Mutating a nanobody against UPF0260 protein CML85_06595

The target was UPF0260 protein CML85_06595 from Hyphomicrobiales: MIEKENFWKSKTLKQMTNDEWESLCDGCGKCCLHKLEDIDTGEISVSNVSCMYLDLKTCGCMDYKHRHKNVKDCIKLTPETIDKINWLPNTCSYKLVLNNDDLPDWHHLVSGDKNTIHERGMSVKNFSINEKDIRDVNEYILDWFNNNGSLF

The starting binder was this nanobody, numbered sequentially rather than by an antibody scheme: EVQLVESGGGLVQPGGSLRLSCAASGSTDGVIIKAWYRQAPGKGRELVAGIAKNGDLKYADSVKGRFTISRDNAKNTLYLQMNSLRPEDTAVYYCAFYDRDRPRGLTRLYWGQGTLVTVSS

Predicted structure:
């Protein structure tokens, strides 16, 4: 049997099937955290507060099919727009493949196990708090970004 | 895209008052927090007061009871009333808007140019 080169090494993002595209996500959950971009400096700060639809046990969306109906500003990642999104984490699989970098050994396509990312501490599992559990999410985010009197 | 312009800074004697204004232009529909910050010479920028979209207020301990943040949504303007001013209130004061915009989970922090407040006899 001739082994095929892995699709993320042999294909551009635009050449991937929908199933290949969707499987490339490492399930880190970082894109579902509340983030702050300082428009003047371009610096990105990340809070520990997740979207209300993030399942903190799996780091997956509870209703992925309807995510854009449930959250109107939920990001839609496409091969055409991915390179314009400057706030994706450095470990994001789409960013890695775009830059011709290897997938890390904890990525499920390499390890064969979707839990390895969590065991290695590379996901938001056990880090984040769901926004549904916060009475005033805006005040919490303000306090988070201004803790110890420093915004950045 | 949000643009912020502060005004109302100046020289004032200790015990005096000033009212700062921040005029906003552009769409502010996604703004979740409006705030005043200040930066004294040689210091980092610090939160002075904030007002959330729902009206909740936050003040730095050093200004509680002396400063009042308020807003006029019709004029798209944020205010800071500063009473009983002290020399340690001397700083450049910045307006800041937290605009929750796309992509999901990203809040953008916009700054004004700053307005200088000097409290000195």
């Amino acid at each position: 049997m001739i082994e095929k080169e892995n699709f993320w090494k042999s294909k551009t993002l635009k050449q991937m099937t929908n199933d290949e595209w969707e499987s490339l996500c490492d399930g880190c959950g970082k894109c579902c955290l509340h983030k702050l971009e300082d428009i003047d400096t371009g610096e990105i700060s990340v809070s520990n507060v997740s979207c209300m639809y993030l399942d903190l046990k799996t780091c997956g969306c509870m209703d992925y099919k309807h995510r854009h109906k449930n959250v109107k500003d939920c990001i839609k990642l496409t091969p055409e727009t991915i390179d314009k999104i400057n706030w994706l984490p450095n470990t994001c699989s789409y960013k890695l493949v775009l830059n011709n970098d290897d997938l890390p050994d904890w990525h499920h396509l390499v390890s064969g196990d979707k839990n390895t990312i969590h065991e290695r501490g590379m996901s938001v599992k056990n880090f984040s708090i769901n926004e549904k559990d916060i009475r005033d999410v805006n005040e919490y985010i303000l306090d988070w970004f201004n803790n110890n009197g420093s915004l950045f | 895209e949000v643009q912020l312009v502060e005004s109302g800074g100046g020289l004032v004697q200790p015990g005096g008052s000033l009212r700062l204004s921040c005029a906003a232009s552009g769409s502010t529909d996604g703004v979740i927090i409006k705030a005043w910050y200040r930066q004294a010479p040689g210091k980092g920028r610090e939160l002075v007061a904030g007002i959330a979209k729902n009206g909740d207020l936050k003040y730095a301990d050093s200004v509680k009871g002396r400063f009042t943040i308020s807003r006029d949504n019709a004029k798209n303007t944020l205010y800071l009333q500063m009473n009983s001013l002290r020399p340690e209130d001397t700083a450049v004061y910045y307006c800041a808007f937290y605009d929750r915009d796309r992509p999901r989970g990203l809040t953008r922090l916009y700054w004004g140019q700053g307005t200088l407040v000097t409290v000195s006899s």

All structures and binding outcomes here were predicted by computation, and none was measured.

The first design combined Leu106Asp/Leu109Tyr in the binder's CDR3 loop, and its binding was expected to be far weaker than that of the start, which remained the running best. Leu106 had rested against target Lys35 and Trp87. Leu109 had packed against target Leu36 while its backbone hydrogen-bonded to target Glu37 and Ile39. The variant could not be placed reliably. A charge at one hydrophobic contact or a bulky ring at the other could have been responsible.

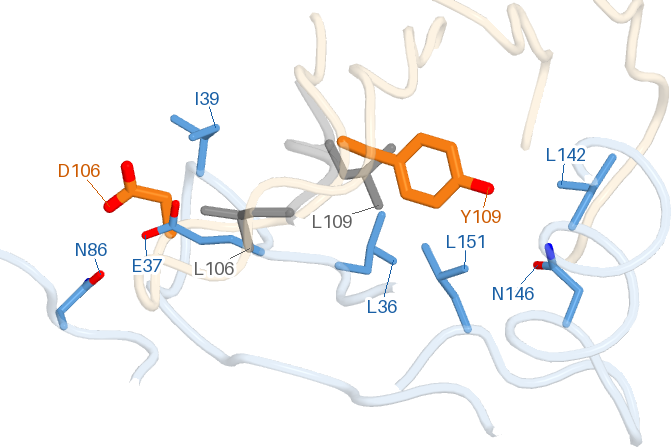
Leu106Asp/Leu109Tyr laid onto the earlier pose, with old side chains in gray, new ones in orange and target residues, including Leu36, Glu37 and Ile39, in blue. Dashes in these pictures mark polar contacts in a single prediction; some don't hold up in repeat predictions, and the text doesn't count them.

The Ile33Val variant, altered in CDR1, had a predicted grip about as tight as before. Isoleucine had touched target Asn138 and Leu142, whereas valine, one carbon smaller, kept only Leu142. This residue's contact with Asn138 therefore seemed dispensable, but the mutation was not kept.

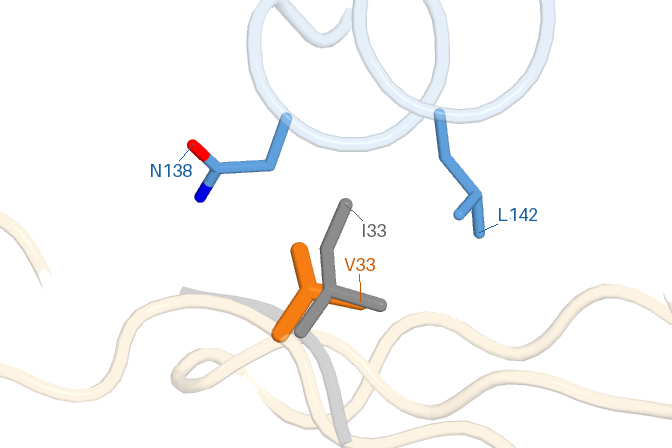
Ile33Val beside target Asn138 and Leu142.

The modelled affinity conferred by Tyr98Asn/Leu106Thr trailed far behind that of the running best. In CDR3, Tyr98 had lain against target Leu36 and Leu142, and Leu106 against target Lys35 and Trp87. Both replacements were smaller and more polar, and no convincing complex emerged. Lost hydrophobic packing was a plausible cause, though the pair could not show which position mattered.

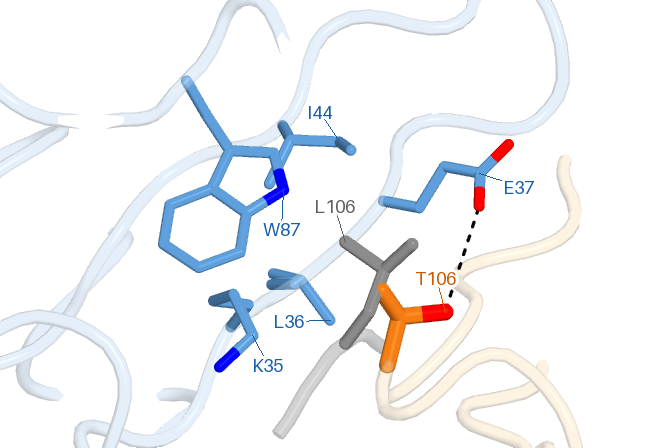
Leu106Thr with target Lys35, Glu37 and Trp87.

With Leu109Val, predicted binding held roughly steady. Valine preserved the backbone hydrogen bonds and the contact with target Leu36, and also met target Asp38 and Phe145. Among other adjustments, binder Arg104 gained a salt bridge to target Glu131, while binder Tyr98 lost touch with target Leu142. A slightly smaller branched hydrocarbon apparently served as well, and the running best kept its leucine.

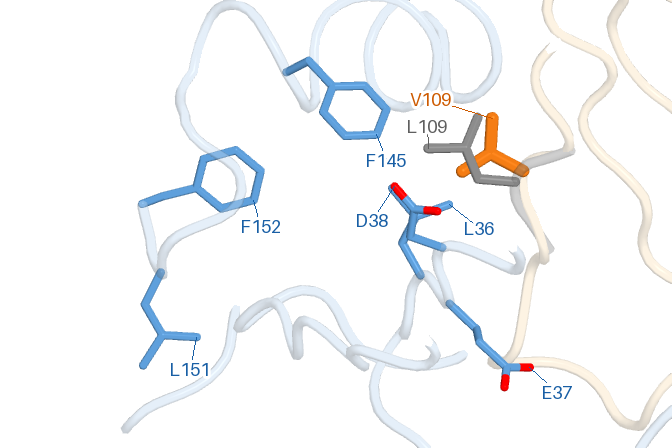
Leu109Val among target Leu36, Asp38 and Phe145.

For Tyr98Asn alone, binding was expected to be far weaker than the running best's. Without the ring that had spanned target Leu36 and Leu142, the binder found no dependable position. This mutation was thus damaging even with binder Leu106 intact, probably because a short polar amide could not cover those hydrophobic side chains.

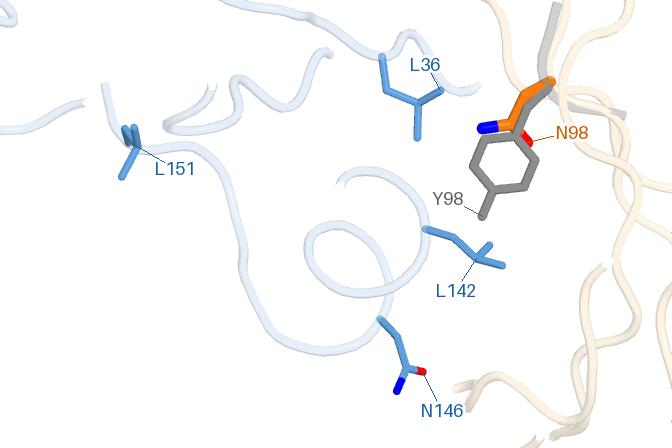
Tyr98Asn near target Leu36, Leu142 and Asn146.

The Lys58Leu variant's computed grip was neither appreciably tighter nor looser than before. This CDR2 position gave up a salt bridge with target Asp143 and leaned on target Glu139 instead. The new packing may have offset the loss, or the bridge may have been worth little, as is common where water competes for the charges. Lysine stayed.

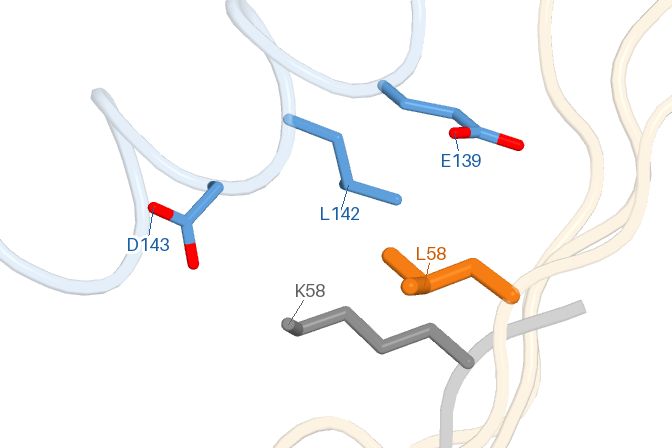
Lys58Leu with target Glu139, Leu142 and Asp143.

The predicted affinity conferred by Leu109Trp fell far short of the running best's. Leucine had fitted against target Leu36, where the two backbones paired, but the tryptophan variant had no trustworthy bound arrangement. Since valine had been tolerated, the likely problem was bulk: a large indole could keep the backbones from approaching closely enough to hydrogen-bond.

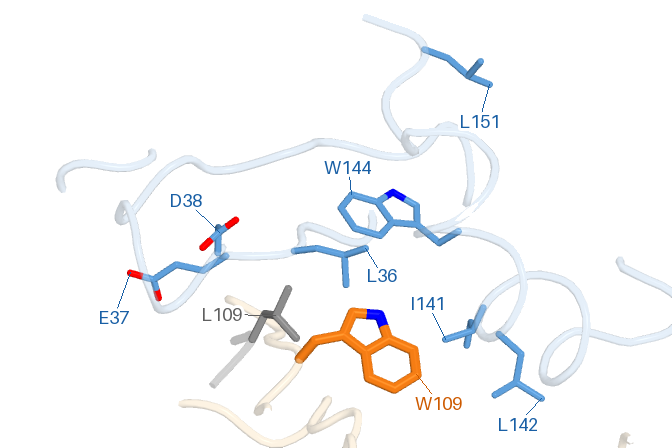
Leu109Trp amid target Leu36, Asp38, Ile141 and Leu142.

With Asn54Ala/Gly105Ala/Thr107Ser, modelled binding weakened. In CDR2, position 54 lost a glancing contact with target Asp136. In CDR3, Ala105 gained backbone hydrogen bonds to target Lys35 and Asp73. Ser107 kept its backbone pairing and bonded to target His34 but, lacking threonine's methyl group, no longer packed against target Leu36. The binder also shifted, separating its Arg102 from target Asp73 and its Leu106 from target Trp87. The new hydrogen bonds seemingly failed to repay the lost packing, though no single mutation could be blamed.

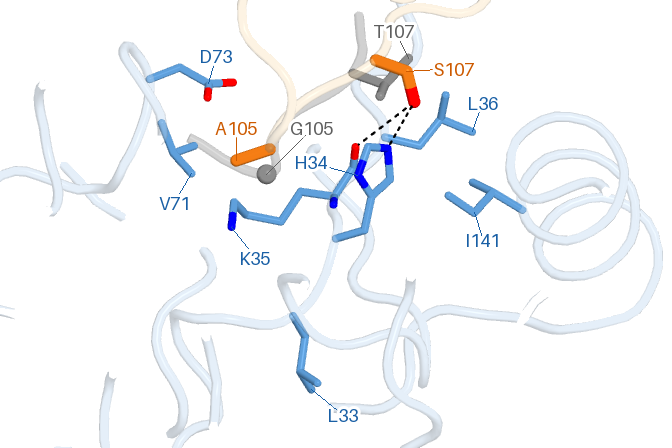
Gly105Ala/Thr107Ser alongside target His34, Lys35, Leu36 and Asp73.

The computed affinity conferred by Asp56Pro/Arg100Leu/Pro103Ala exceeded that of the start, and this design became the running best. Asp56 in CDR2 had sat near target Asp136 and Glu139, crowding negative charges together. Proline made no lasting contact but removed that charge, and neighbouring binder Leu57 settled against target Asn138, Glu139 and Leu142. In CDR3, position 100 lost its hydrogen bond to target His34, while position 103 still only grazed target Ile75. Relief of repulsion and the new packing offered the likeliest explanation, although the mutations were not separated here.

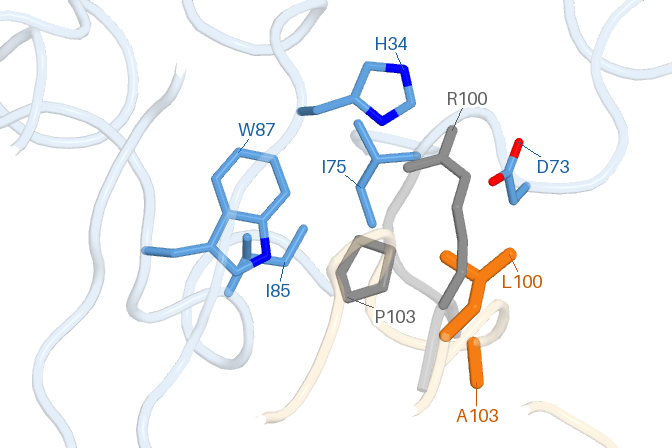
Arg100Leu/Pro103Ala near target His34, Asp73 and Ile75.

For the Arg102Leu/Leu106Gly/Arg108Met variant, binding was expected to be much weaker than the new running best's. Arg102 had touched target Asp73, Leu106 had covered target Lys35, Glu37 and Trp87, and Arg108 had formed a salt bridge with target Glu37. No reliable complex was obtained. Removing positive charges beside acidic residues could have hurt, as could replacing a hydrophobic side chain with flexible glycine.

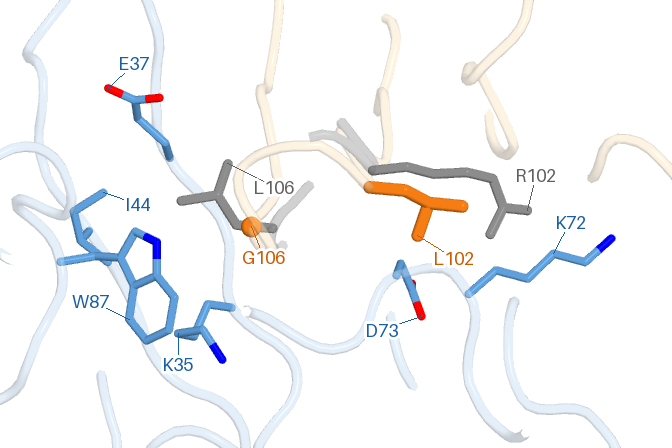
Arg102Leu/Leu106Gly laid onto the earlier pose, with target Lys35, Asp73 and Trp87.

The Leu109Asn variant's predicted grip was far looser than before, and its placement on the target was uncertain. Asparagine roughly matched leucine in size, so crowding was an unlikely cause. More probably, burying a polar amide against target Leu36 cost favorable interactions with water and returned little.

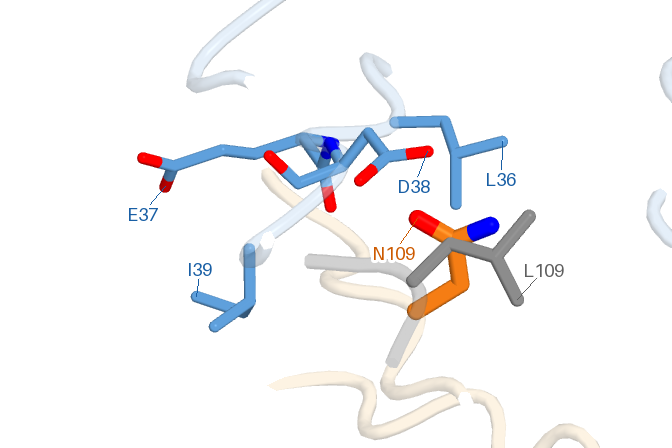
Leu109Asn beside target Leu36, Glu37, Asp38 and Ile39.

The modelled affinity conferred by Ile32Val/Arg104Leu/Arg108Gln trailed that of the running best. Val32 in CDR1 made fuller contact with target Asn138. In CDR3, Leu104 kept a backbone hydrogen bond to target Trp87 but lost arginine's salt bridge to target Glu37 and hydrogen bond to target Asn86. Gln108 reduced another salt bridge with Glu37 to a neutral hydrogen bond, and binder Leu57 left target Leu142. The combined result suggested that positive charge near Glu37 was useful.

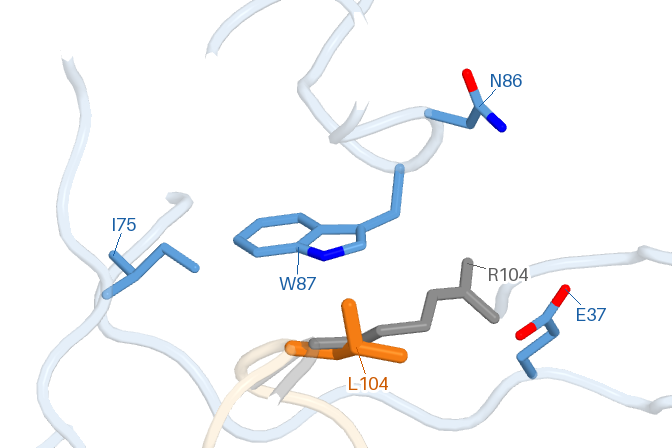
Arg104Leu with target Glu37, Asn86 and Trp87.

With Arg104Tyr/Leu109Trp, predicted binding weakened sharply, and the binder could not be positioned with confidence. Tyrosine removed the charge that had paired with target Glu37, while tryptophan again put bulk beside target Leu36. Because Leu109Trp alone had already been so damaging, this design said little about tyrosine at 104.

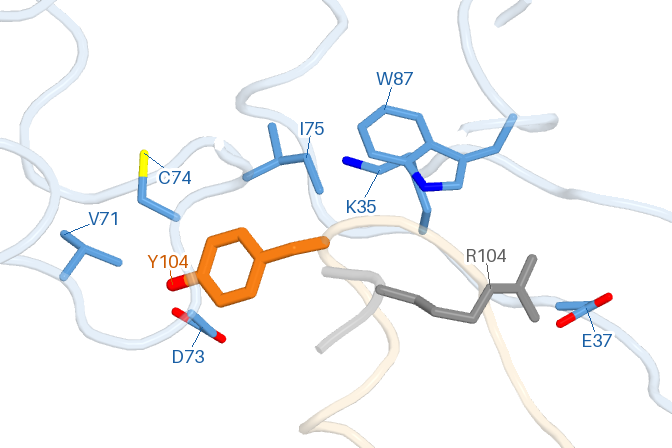
Arg104Tyr laid onto the earlier pose, with target Lys35, Glu37, Asp73 and Trp87.

For the Leu100Arg variant, which restored the original residue, binding was expected to be stronger than the running best's, and it was carried forward. Leucine had merely brushed target Asp73. Arginine lay against it, formed a salt bridge with it and recovered the hydrogen bond to target His34, so a long cationic side chain appeared to suit this polar patch. The earlier gain from Asp56Pro/Arg100Leu/Pro103Ala had evidently come despite Arg100Leu, showing how a favorable combination can conceal a harmful member.

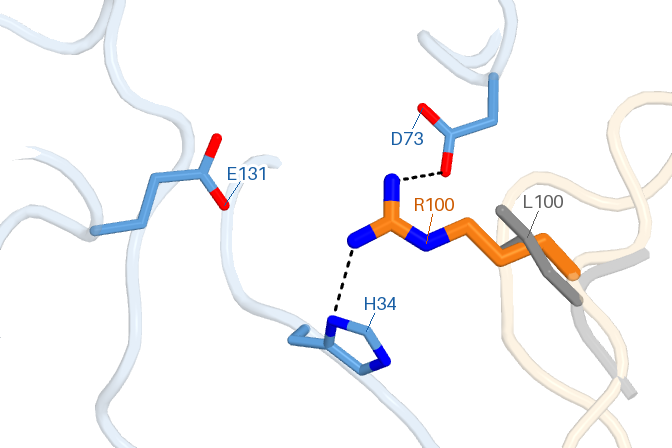
Leu100Arg near target His34, Asp73 and Glu131.

The Arg108Gln/Leu109Phe variant's computed grip was looser than that of the updated running best. Gln108 traded the salt bridge with target Glu37 for a hydrogen bond. Phe109 kept the backbone pairing and contacted target Leu36, Glu37 and Asp38, but binder Tyr37 and Tyr98 lost their hydrogen bonds to target Asn146. The ring may have fitted at its neighbours' expense, although the missing charge could also have explained the decline.

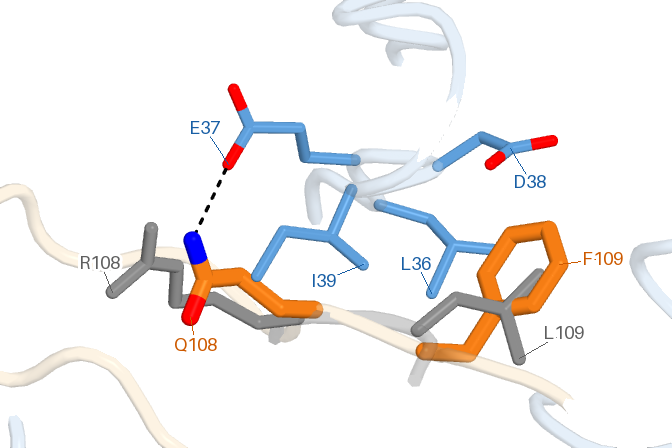
Arg108Gln/Leu109Phe along target Leu36, Glu37, Asp38 and Ile39.

The predicted affinity conferred by Leu109Ala was far below the running best's, with no well-defined bound structure. Alanine could in principle make the same backbone hydrogen bonds as leucine, but its methyl group probably offered too little packing against target Leu36 to support them.

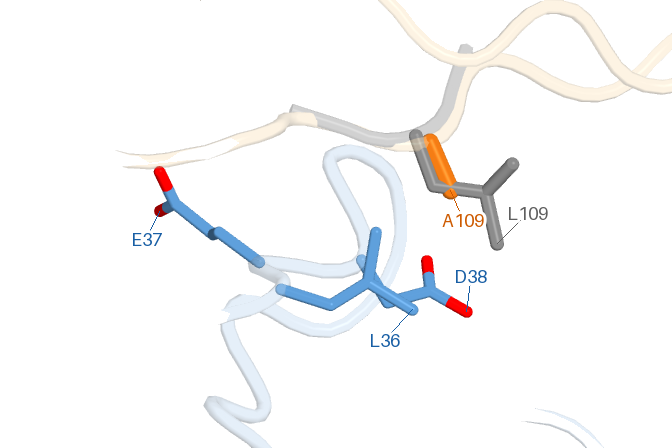
Leu109Ala next to target Leu36, Glu37 and Asp38.

With Ala103Pro/Gly105Ile, modelled binding improved, and both mutations were kept. Gly105 had only skimmed the target, whereas isoleucine nestled against target Leu33, His34, Cys51 and Trp87 and paired its backbone with target Lys35. The restored Pro103 also met Trp87. Binder Arg104 gained a salt bridge to target Glu131, while binder Arg100 lost its bridge to target Asp73. Filling a largely hydrophobic site plausibly drove the gain, but proline's packing and stiffness may have contributed.

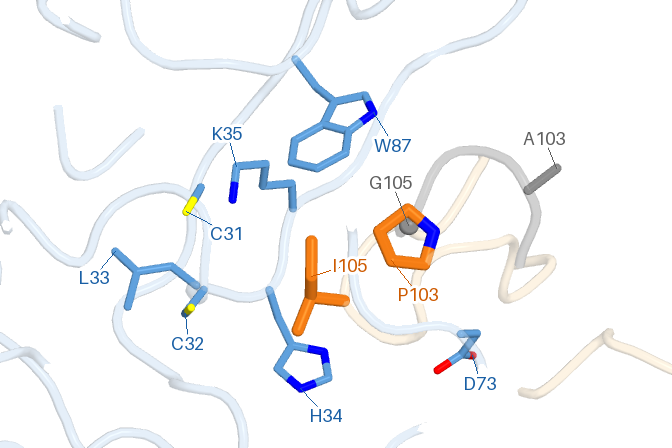
Ala103Pro/Gly105Ile with target Leu33, His34, Lys35 and Trp87, the old binder laid onto the new pose.

That design was the best overall, with a confidently modelled interface and far stronger predicted binding than the start. Its only net mutations were Asp56Pro/Gly105Ile, giving this sequence: EVQLVESGGGLVQPGGSLRLSCAASGSTDGVIIKAWYRQAPGKGRELVAGIAKNGPLKYADSVKGRFTISRDNAKNTLYLQMNSLRPEDTAVYYCAFYDRDRPRILTRLYWGQGTLVTVSS

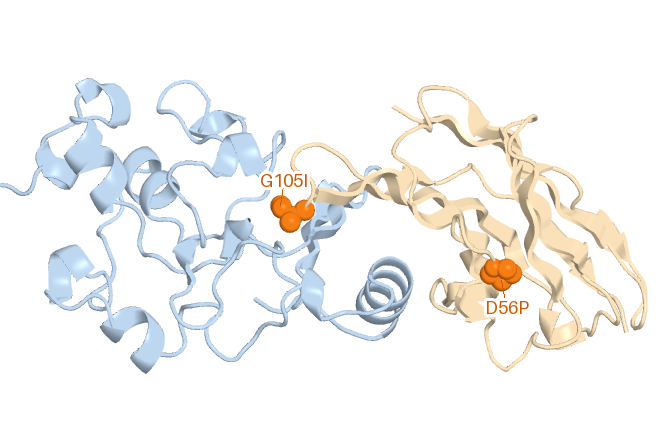
The whole final complex, with the target in pale blue, the binder in pale orange and the Asp56Pro/Gly105Ile side chains as orange spheres.

Taken together, the predictions favored a CDR3 whose backbone paired with target Lys35, Glu37 and Ile39 through binder positions 105, 107 and 109, supported by hydrophobic packing. Single mutations gave the clearest preferences: a medium aliphatic residue, leucine or valine, at 109, tyrosine over asparagine at 98, and arginine over leucine at 100. Combined mutations pointed less directly to isoleucine at 105 with proline at 103, leucine at 106, threonine at 107, arginines at 104 and 108, and uncharged proline at 56 beside a well-packed Leu57. Binder positions 33 and 58 tolerated the substitutions tried, while the framework contacts from Tyr37, Leu47 and Trp111 were never probed by mutating those residues. The predictions disfavored a tiny, polar or very bulky residue at binder position 109 and, less certainly, loss of the hydrophobic side chain at 106, loss of positive charge near target Glu37, or an acidic residue facing target Asp136 and Glu139.